Point mutations in a minibinder against N-acyltransferase YncA

The starting design was a 67-residue helical minibinder, modelled with its third helix lying across a helix and neighbouring strands of the bacterial N-acyltransferase YncA. All structures and outcomes described here were computed, and none was checked by experiment.

Target sequence: MKLRQYQSKDCGGMSELFYDTVHTVNRRDYTEEQICAWADGHVDPDVWNRSFLEHFTVIAEDNGTLVGFGDMAKDGYLDRLYVHRDHQGKGIGRALCDCMEQWYREKGMAGDRDGSPHEVTSDTATSHRAMPHRVTTHASITARPFFEQRGYRVVKEQQVERSGQMLTNYVMVKDL

Starting binder sequence: SDDDLPYTREEILEHPDEIREEMIRRAREGDEEIARFFIIQEMQARMNGDEEFARLLESFIEAYDRA

The two are predicted to dock like this:
Amino acid sequence: MKLRQYQSKDCGGMSELFYDTVHTVNRRDYTEEQICAWADGHVDPDVWNRSFLEHFTVIAEDNGTLVGFGDMAKDGYLDRLYVHRDHQGKGIGRALCDCMEQWYREKGMAGDRDGSPHEVTSDTATSHRAMPHRVTTHASITARPFFEQRGYRVVKEQQVERSGQMLTNYVMVKDL
Amino acid sequence: SDDDLPYTREEILEHPDEIREEMIRRAREGDEEIARFFIIQEMQARMNGDEEFARLLESFIEAYDRA
């Protein structure tokens, strides 16, 4: 299993992986109506491609086959994490999260190392450093135990509306 | 900490052979964090269109993987 960068040509395969994973893995914790609202088979490819290019997006491959992906926004929001149904429990989700979390931690360090023209020694410095190191995600019922094992904690249970259905997820955080 | 990142861009460009040898040692030690560092750097280089730098970074990942 290898990790690599997202490319726009991956978007179709990632949409398929998303659909398959939601309709198989997440079915154990959601109703059929909720599953169909979540993944209706009609992902807008331009919207998804733009978000993946704007985010830190990592692809997991096994012998050239897409087996998982995840993406994290520049502010530390872990937006998506999907692992192929036939590759569950093989450490793929761990590898994706380790990569995204390390990227986010190192992004703050790189800012310090770019030779910032202003020394960060005051209230401004404190504000900058206090912000960059909290990862947040909206975990499905299915994914919550995985994130808890990684040291995330639930700060809010919420209902989100998708196509007339209400789906439960959990706002979870980890301080890196 | 005094040095939170393993390498700067300048160090990578100046010492590529030494870094490849170090990746072999780090792989034998099970240092996954250094491997992820270079994977992340390679991804960022490709996003920025810096394909030559990305290929150099990929060579470090290959050295790690072969060990």

On binder helix 3, Met43 rested on target Leu3, Arg4, Gln5 and Phe56, and Ile40 on target Phe56, Cys99, Gln102 and Trp103. Binder Arg36 formed a salt bridge with target Asp98 and a hydrogen bond to Gln102. Binder Glu33 paired with target Arg105 but also lay near the like-charged Glu106.

1. On this prediction, Leu5Gly made binding weaker. In the binder's N-terminal loop, leucine had lain against target Glu106, Met109, Ala110 and Arg113, whereas the variant could not be placed reliably. Glycine probably deprived the starting pose of an anchor, and the starting design remained the current lead.

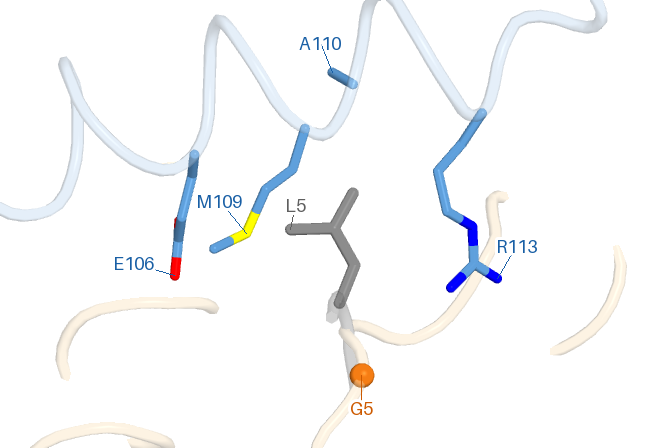
Leu5Gly is overlaid on the earlier pose beside target Glu106, Met109, Ala110 and Arg113, with the old side chain gray, the new orange and target residues blue. Dashes in these pictures mark polar contacts in a single prediction; only those that persist from model to model count as bonds in the text.

2. Asp65Asn seemed to help predicted binding, and the variant became the current lead. The helix 4 aspartate had made no steady contact, but asparagine lay against target Lys2, formed a backbone hydrogen bond with it and bonded to the backbone of target Leu3. An amide can donate hydrogen bonds that a carboxylate cannot, which may suit this strand. The pose shifted, bringing binder Ile39 onto target Leu3 and Phe56, while binder Leu5 lost packing.

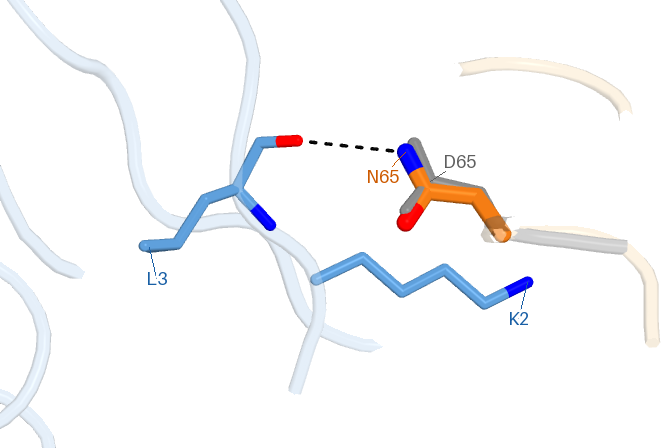
Asp65Asn is shown with target Lys2 and Leu3.

3. Asn65Gly weakened modelled binding. The bonds to target Lys2 and Leu3 disappeared, and glycine made a backbone hydrogen bond to target Arg113 in a different pose. This suggested that the asparagine side chain helped hold the binder on the strand.

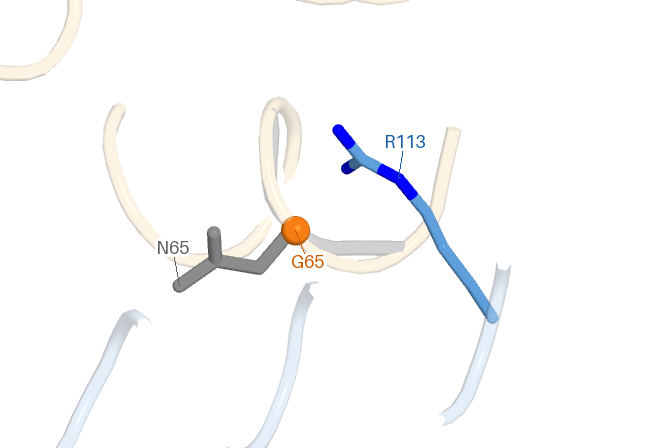
Asn65Gly is shown in the variant's pose with target Arg113.

4. For Ile39Asn, the prediction was much worse binding. This helix 3 isoleucine had covered target Leu3, Arg4, Phe56 and Cys99, and no dependable pose emerged with asparagine. A polar amide was probably a poor match for this largely hydrophobic patch.

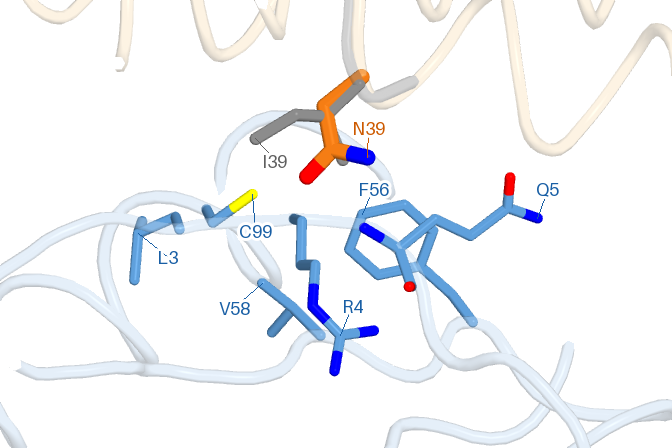
Ile39Asn is overlaid on the earlier pose with target Leu3, Arg4, Gln5, Phe56, Val58 and Cys99.

5. Under Met43Arg, computed affinity went down sharply. Methionine had reached from helix 3 to target Gln5, His55 and Phe56, but arginine left the binder's placement uncertain. A long, charged side chain was presumably hard to bury beside the aromatic ring.

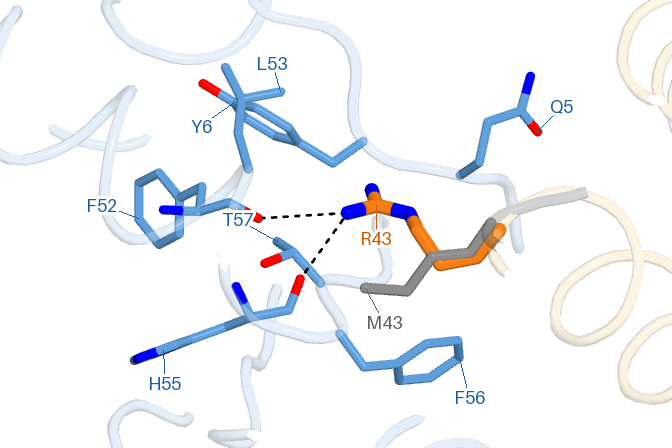
Met43Arg is shown among target residues including Gln5, His55 and Phe56.

6. The predicted consequence of Arg46Leu was that binding worsened. A hydrogen bond from helix 3 to target Gln5 gave way to simple packing, probably because leucine has no polar group. The pose shifted, separating binder Glu32 from target Arg94 and binder Glu58 from target Gln7.

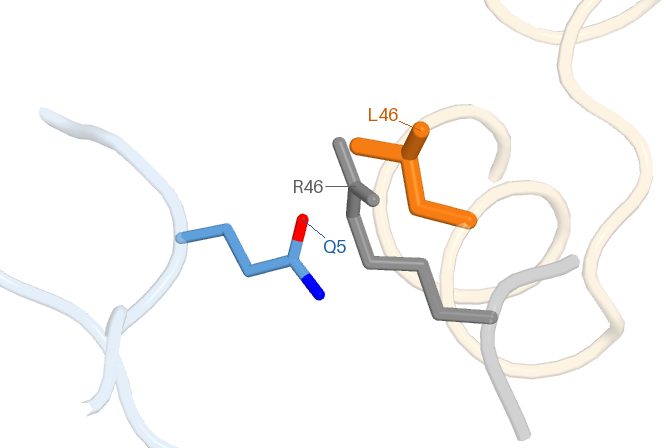
Arg46Leu is shown with target Gln5.

7. In the model, Glu33Ala made binding stronger, and it joined Asp65Asn in the current lead. By this stage the helix 3 glutamate only grazed target Gln102. Alanine made no steady contact, and binder Arg36 also let go of Gln102. The contacts did not explain the gain, although alanine's preference for helices may have contributed.

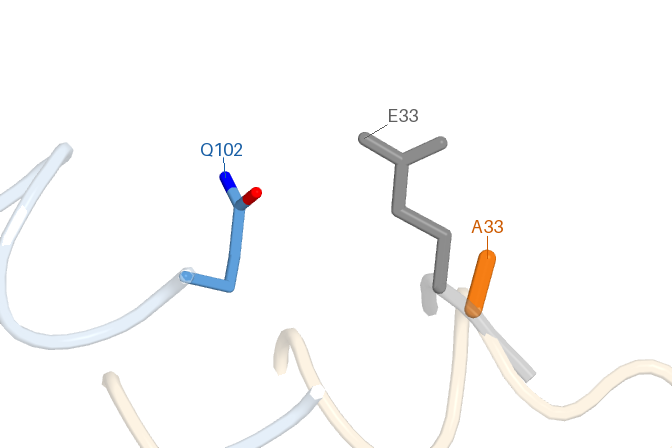
Glu33Ala is shown with target Gln102.

8. Asn65Val appeared to hurt predicted binding. The residue left target Lys2 and Leu3 for Met109, and the shifted binder lost its salt bridge to target Arg94. Valine's side chain cannot form hydrogen bonds, which plausibly released helix 4 from the strand.

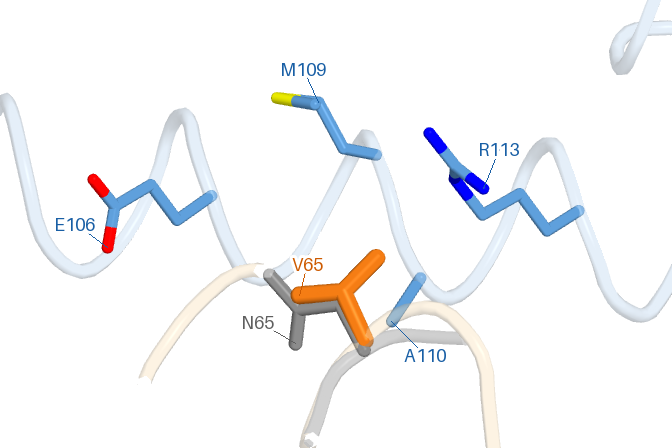
Asn65Val is shown in the variant's pose with target Glu106, Met109, Ala110 and Arg113.

9. Arg66Trp weakened computed binding. Both residues, near the end of helix 4, only brushed target Lys2, and binder Arg46 gained a hydrogen bond to target Gln5. These contacts left the decline unexplained.

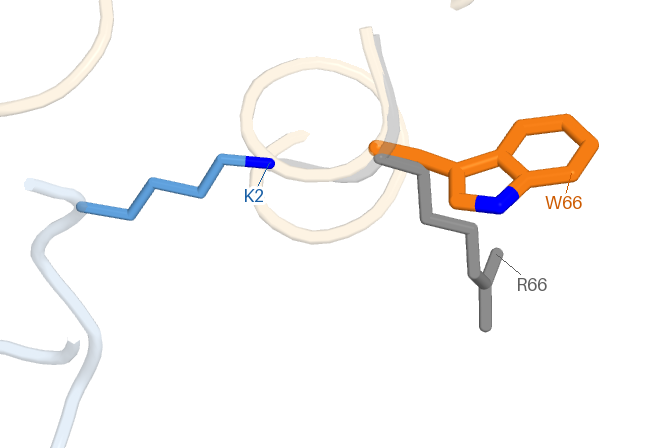
Arg66Trp is shown with target Lys2.

10. For Arg36Met, the prediction was essentially no change in binding, and the mutation was not kept. The helix 3 arginine had lain along target Asp98 and Cys99, whereas methionine met target Phe56 and Trp103 in a different pose. The new hydrophobic packing may have offset what was lost.

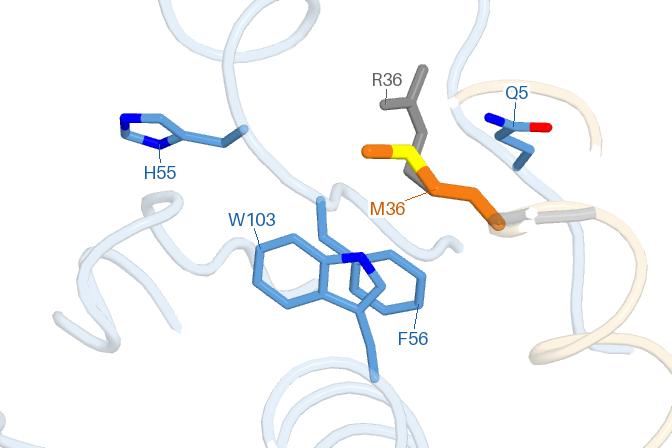
Arg36Met is shown in the variant's pose with target Gln5, His55, Phe56 and Trp103.

11. Under Met43Ala, predicted affinity went up, and the mutation entered the current lead. Methionine had pressed against target Gln5 and Phe56; alanine kept the Phe56 contact and made a backbone hydrogen bond to Gln5. Together with the arginine result, this suggested that a small side chain let helix 3 settle closer to the target.

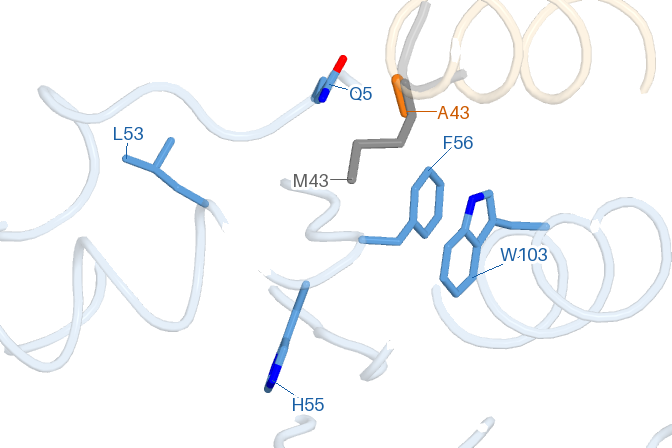
Met43Ala is shown with target Gln5, Leu53, His55, Phe56 and Trp103.

12. The modelled result of Arg9Gln was that binding held about level, leaving the current lead unchanged. Neither residue made steady contact with the target, consistent with this helix 1 position lying outside the interface.

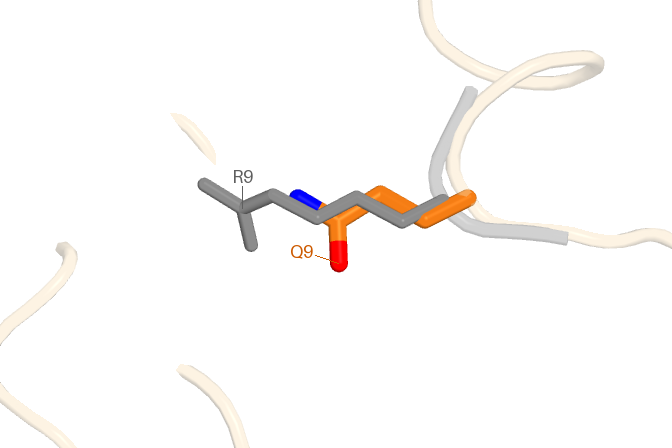
Arg9Gln is shown with no target residue close enough to draw.

13. On this prediction, Asn65Tyr made binding weaker. The hydrogen bonds to target Lys2 and Leu3 were lost, and tyrosine lay on target Glu106, Lys107 and Ala110 in another pose. Like glycine and valine, the bulky ring apparently could not replace the compact amide at the strand.

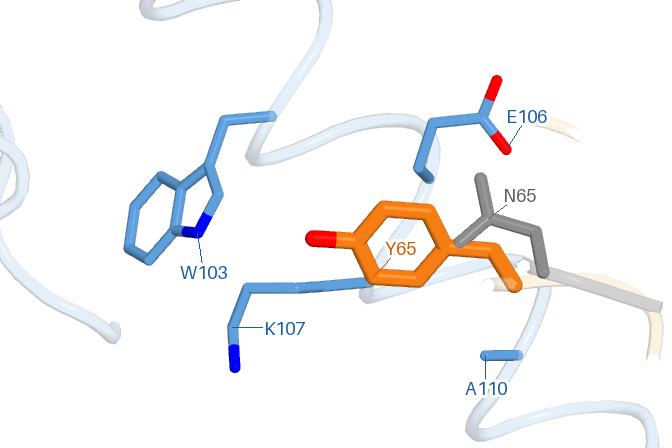
Asn65Tyr is shown in the variant's pose with target Trp103, Glu106, Lys107 and Ala110.

14. Ile40Leu seemed to hurt predicted binding severely. Isoleucine on helix 3 had fitted against target Phe56, Gln102 and Trp103, but leucine moved to target Arg4, Gln5 and Val58 as the pose shifted. Because the two are equal in size and similarly hydrophobic, the position of the branch probably mattered.

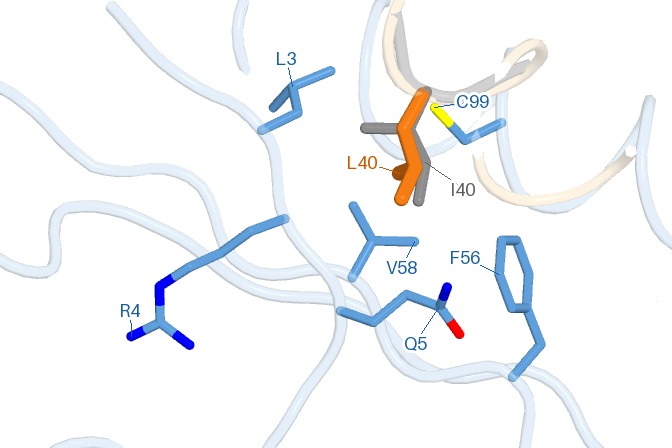
Ile40Leu is shown in the variant's pose with target Leu3, Arg4, Gln5, Phe56, Val58 and Cys99.

15. Arg46Gln improved modelled binding and was carried into the current lead. Arginine by then only skimmed target Gln5, whereas glutamine formed a hydrogen bond to it. Binder Glu42 also gained a hydrogen bond to Gln5, although binder Ile40 lost touch with target Phe56. Given the leucine result, this site appeared to favor a polar partner of moderate length.

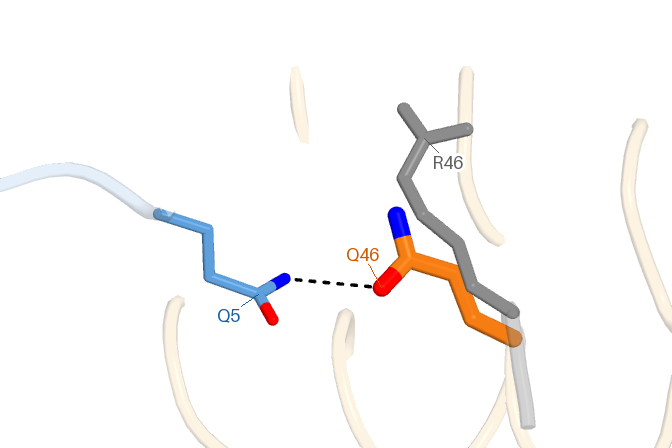
Arg46Gln is shown with target Gln5.

16. For Ile61Leu, the prediction was worse binding. Light contact from helix 4 with target Leu3 and Arg4 became light contact with Gln5. Binder Tyr64 gained contacts with target Lys2, but binder Glu42 and Gln46 lost their hydrogen bonds to target Gln5, and binder Ile39 left target Cys99. The cost may therefore have been indirect.

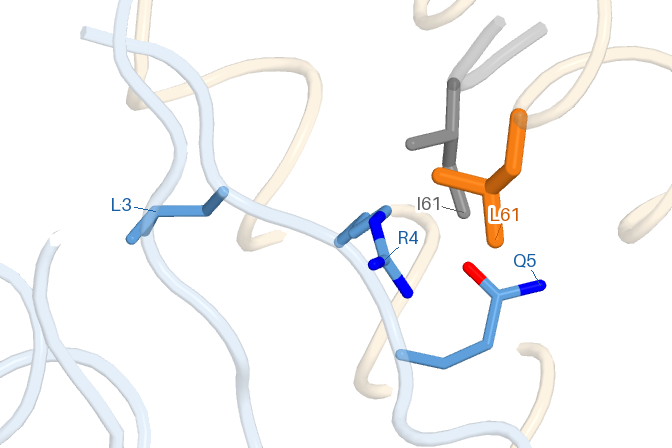
Ile61Leu is shown with target Leu3, Arg4 and Gln5.

17. Under Phe38Ala, computed affinity went down. Neither residue at this helix 3 position engaged the target steadily, and changes elsewhere, including binder Asp4 approaching target Glu106, gave no clear explanation. The ring may have supported the binder's own fold.

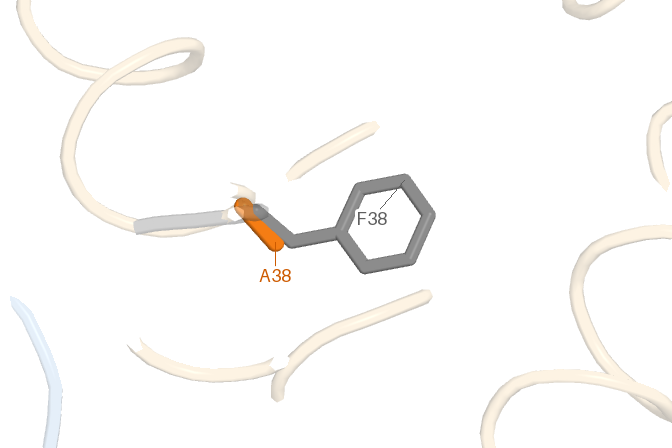
Phe38Ala is shown with no target residue close enough to draw.

18. The predicted consequence of Ile39Tyr was that binding worsened greatly. Isoleucine had sat on target Leu3, Phe56 and Cys99, while tyrosine met target Phe56, Trp103 and Glu106 in a different pose. Taken with the asparagine result, this implied that the site needed a side chain both nonpolar and compact.

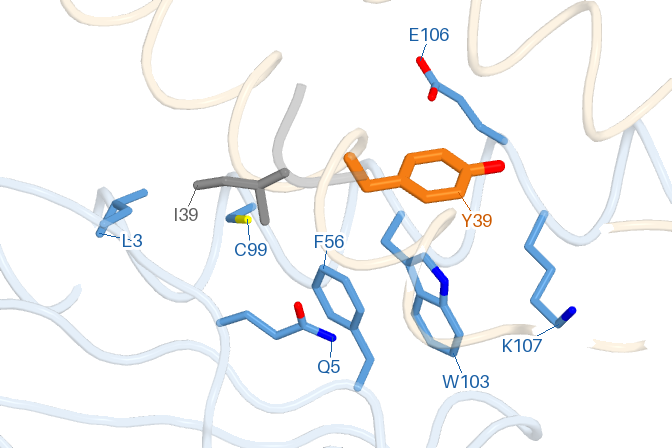
Ile39Tyr is shown among target residues including Leu3, Phe56, Cys99, Trp103 and Glu106.

The best design combined Glu33Ala, Met43Ala, Arg46Gln and Asp65Asn. It was predicted to bind far better than the starting design, with a confidently modelled interface.

Final binder sequence: SDDDLPYTREEILEHPDEIREEMIRRAREGDEAIARFFIIQEAQAQMNGDEEFARLLESFIEAYNRA

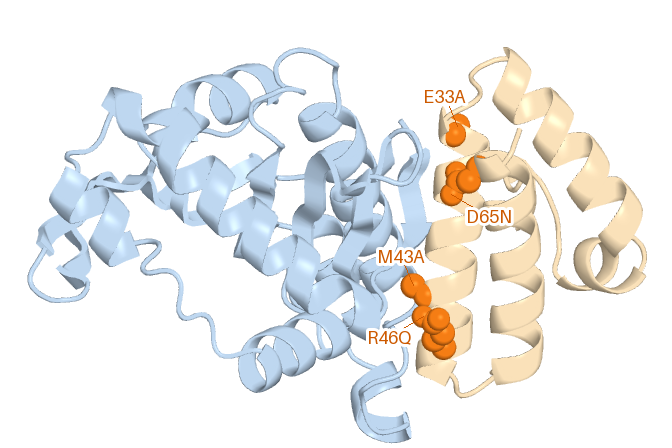
The final complex is shown with the target pale blue, the binder pale orange and the side chains that differ from the start as orange spheres.

The predictions favored a binder whose helix 3 closely fitted the hydrophobic surface around target Phe56. Binder Ile39 covered target Leu3, Phe56 and Cys99, binder Ile40 met target Gln102 and Trp103, and the small binder Ala43 rested on Phe56. Polar contacts surrounded this core: binder Asn65 bonded to the backbone of target Leu3, binder Glu42 and Gln46 to target Gln5, and binder Glu58 to target Gln7. Along the target helix, binder Glu32 paired with Arg94, and binder Arg36 lay on Asp98 and Cys99. The glutamates in these contacts were never varied, so their importance remained untested.

The largest predicted penalties came from a polar or bulky residue at binder position 39, altered branching at 40 and a long, charged side chain at 43. The models also disfavored replacing the binder's amide at 65, placing leucine at 46 or 61, and removing the ring at 38, even though that ring made no steady contact with the target.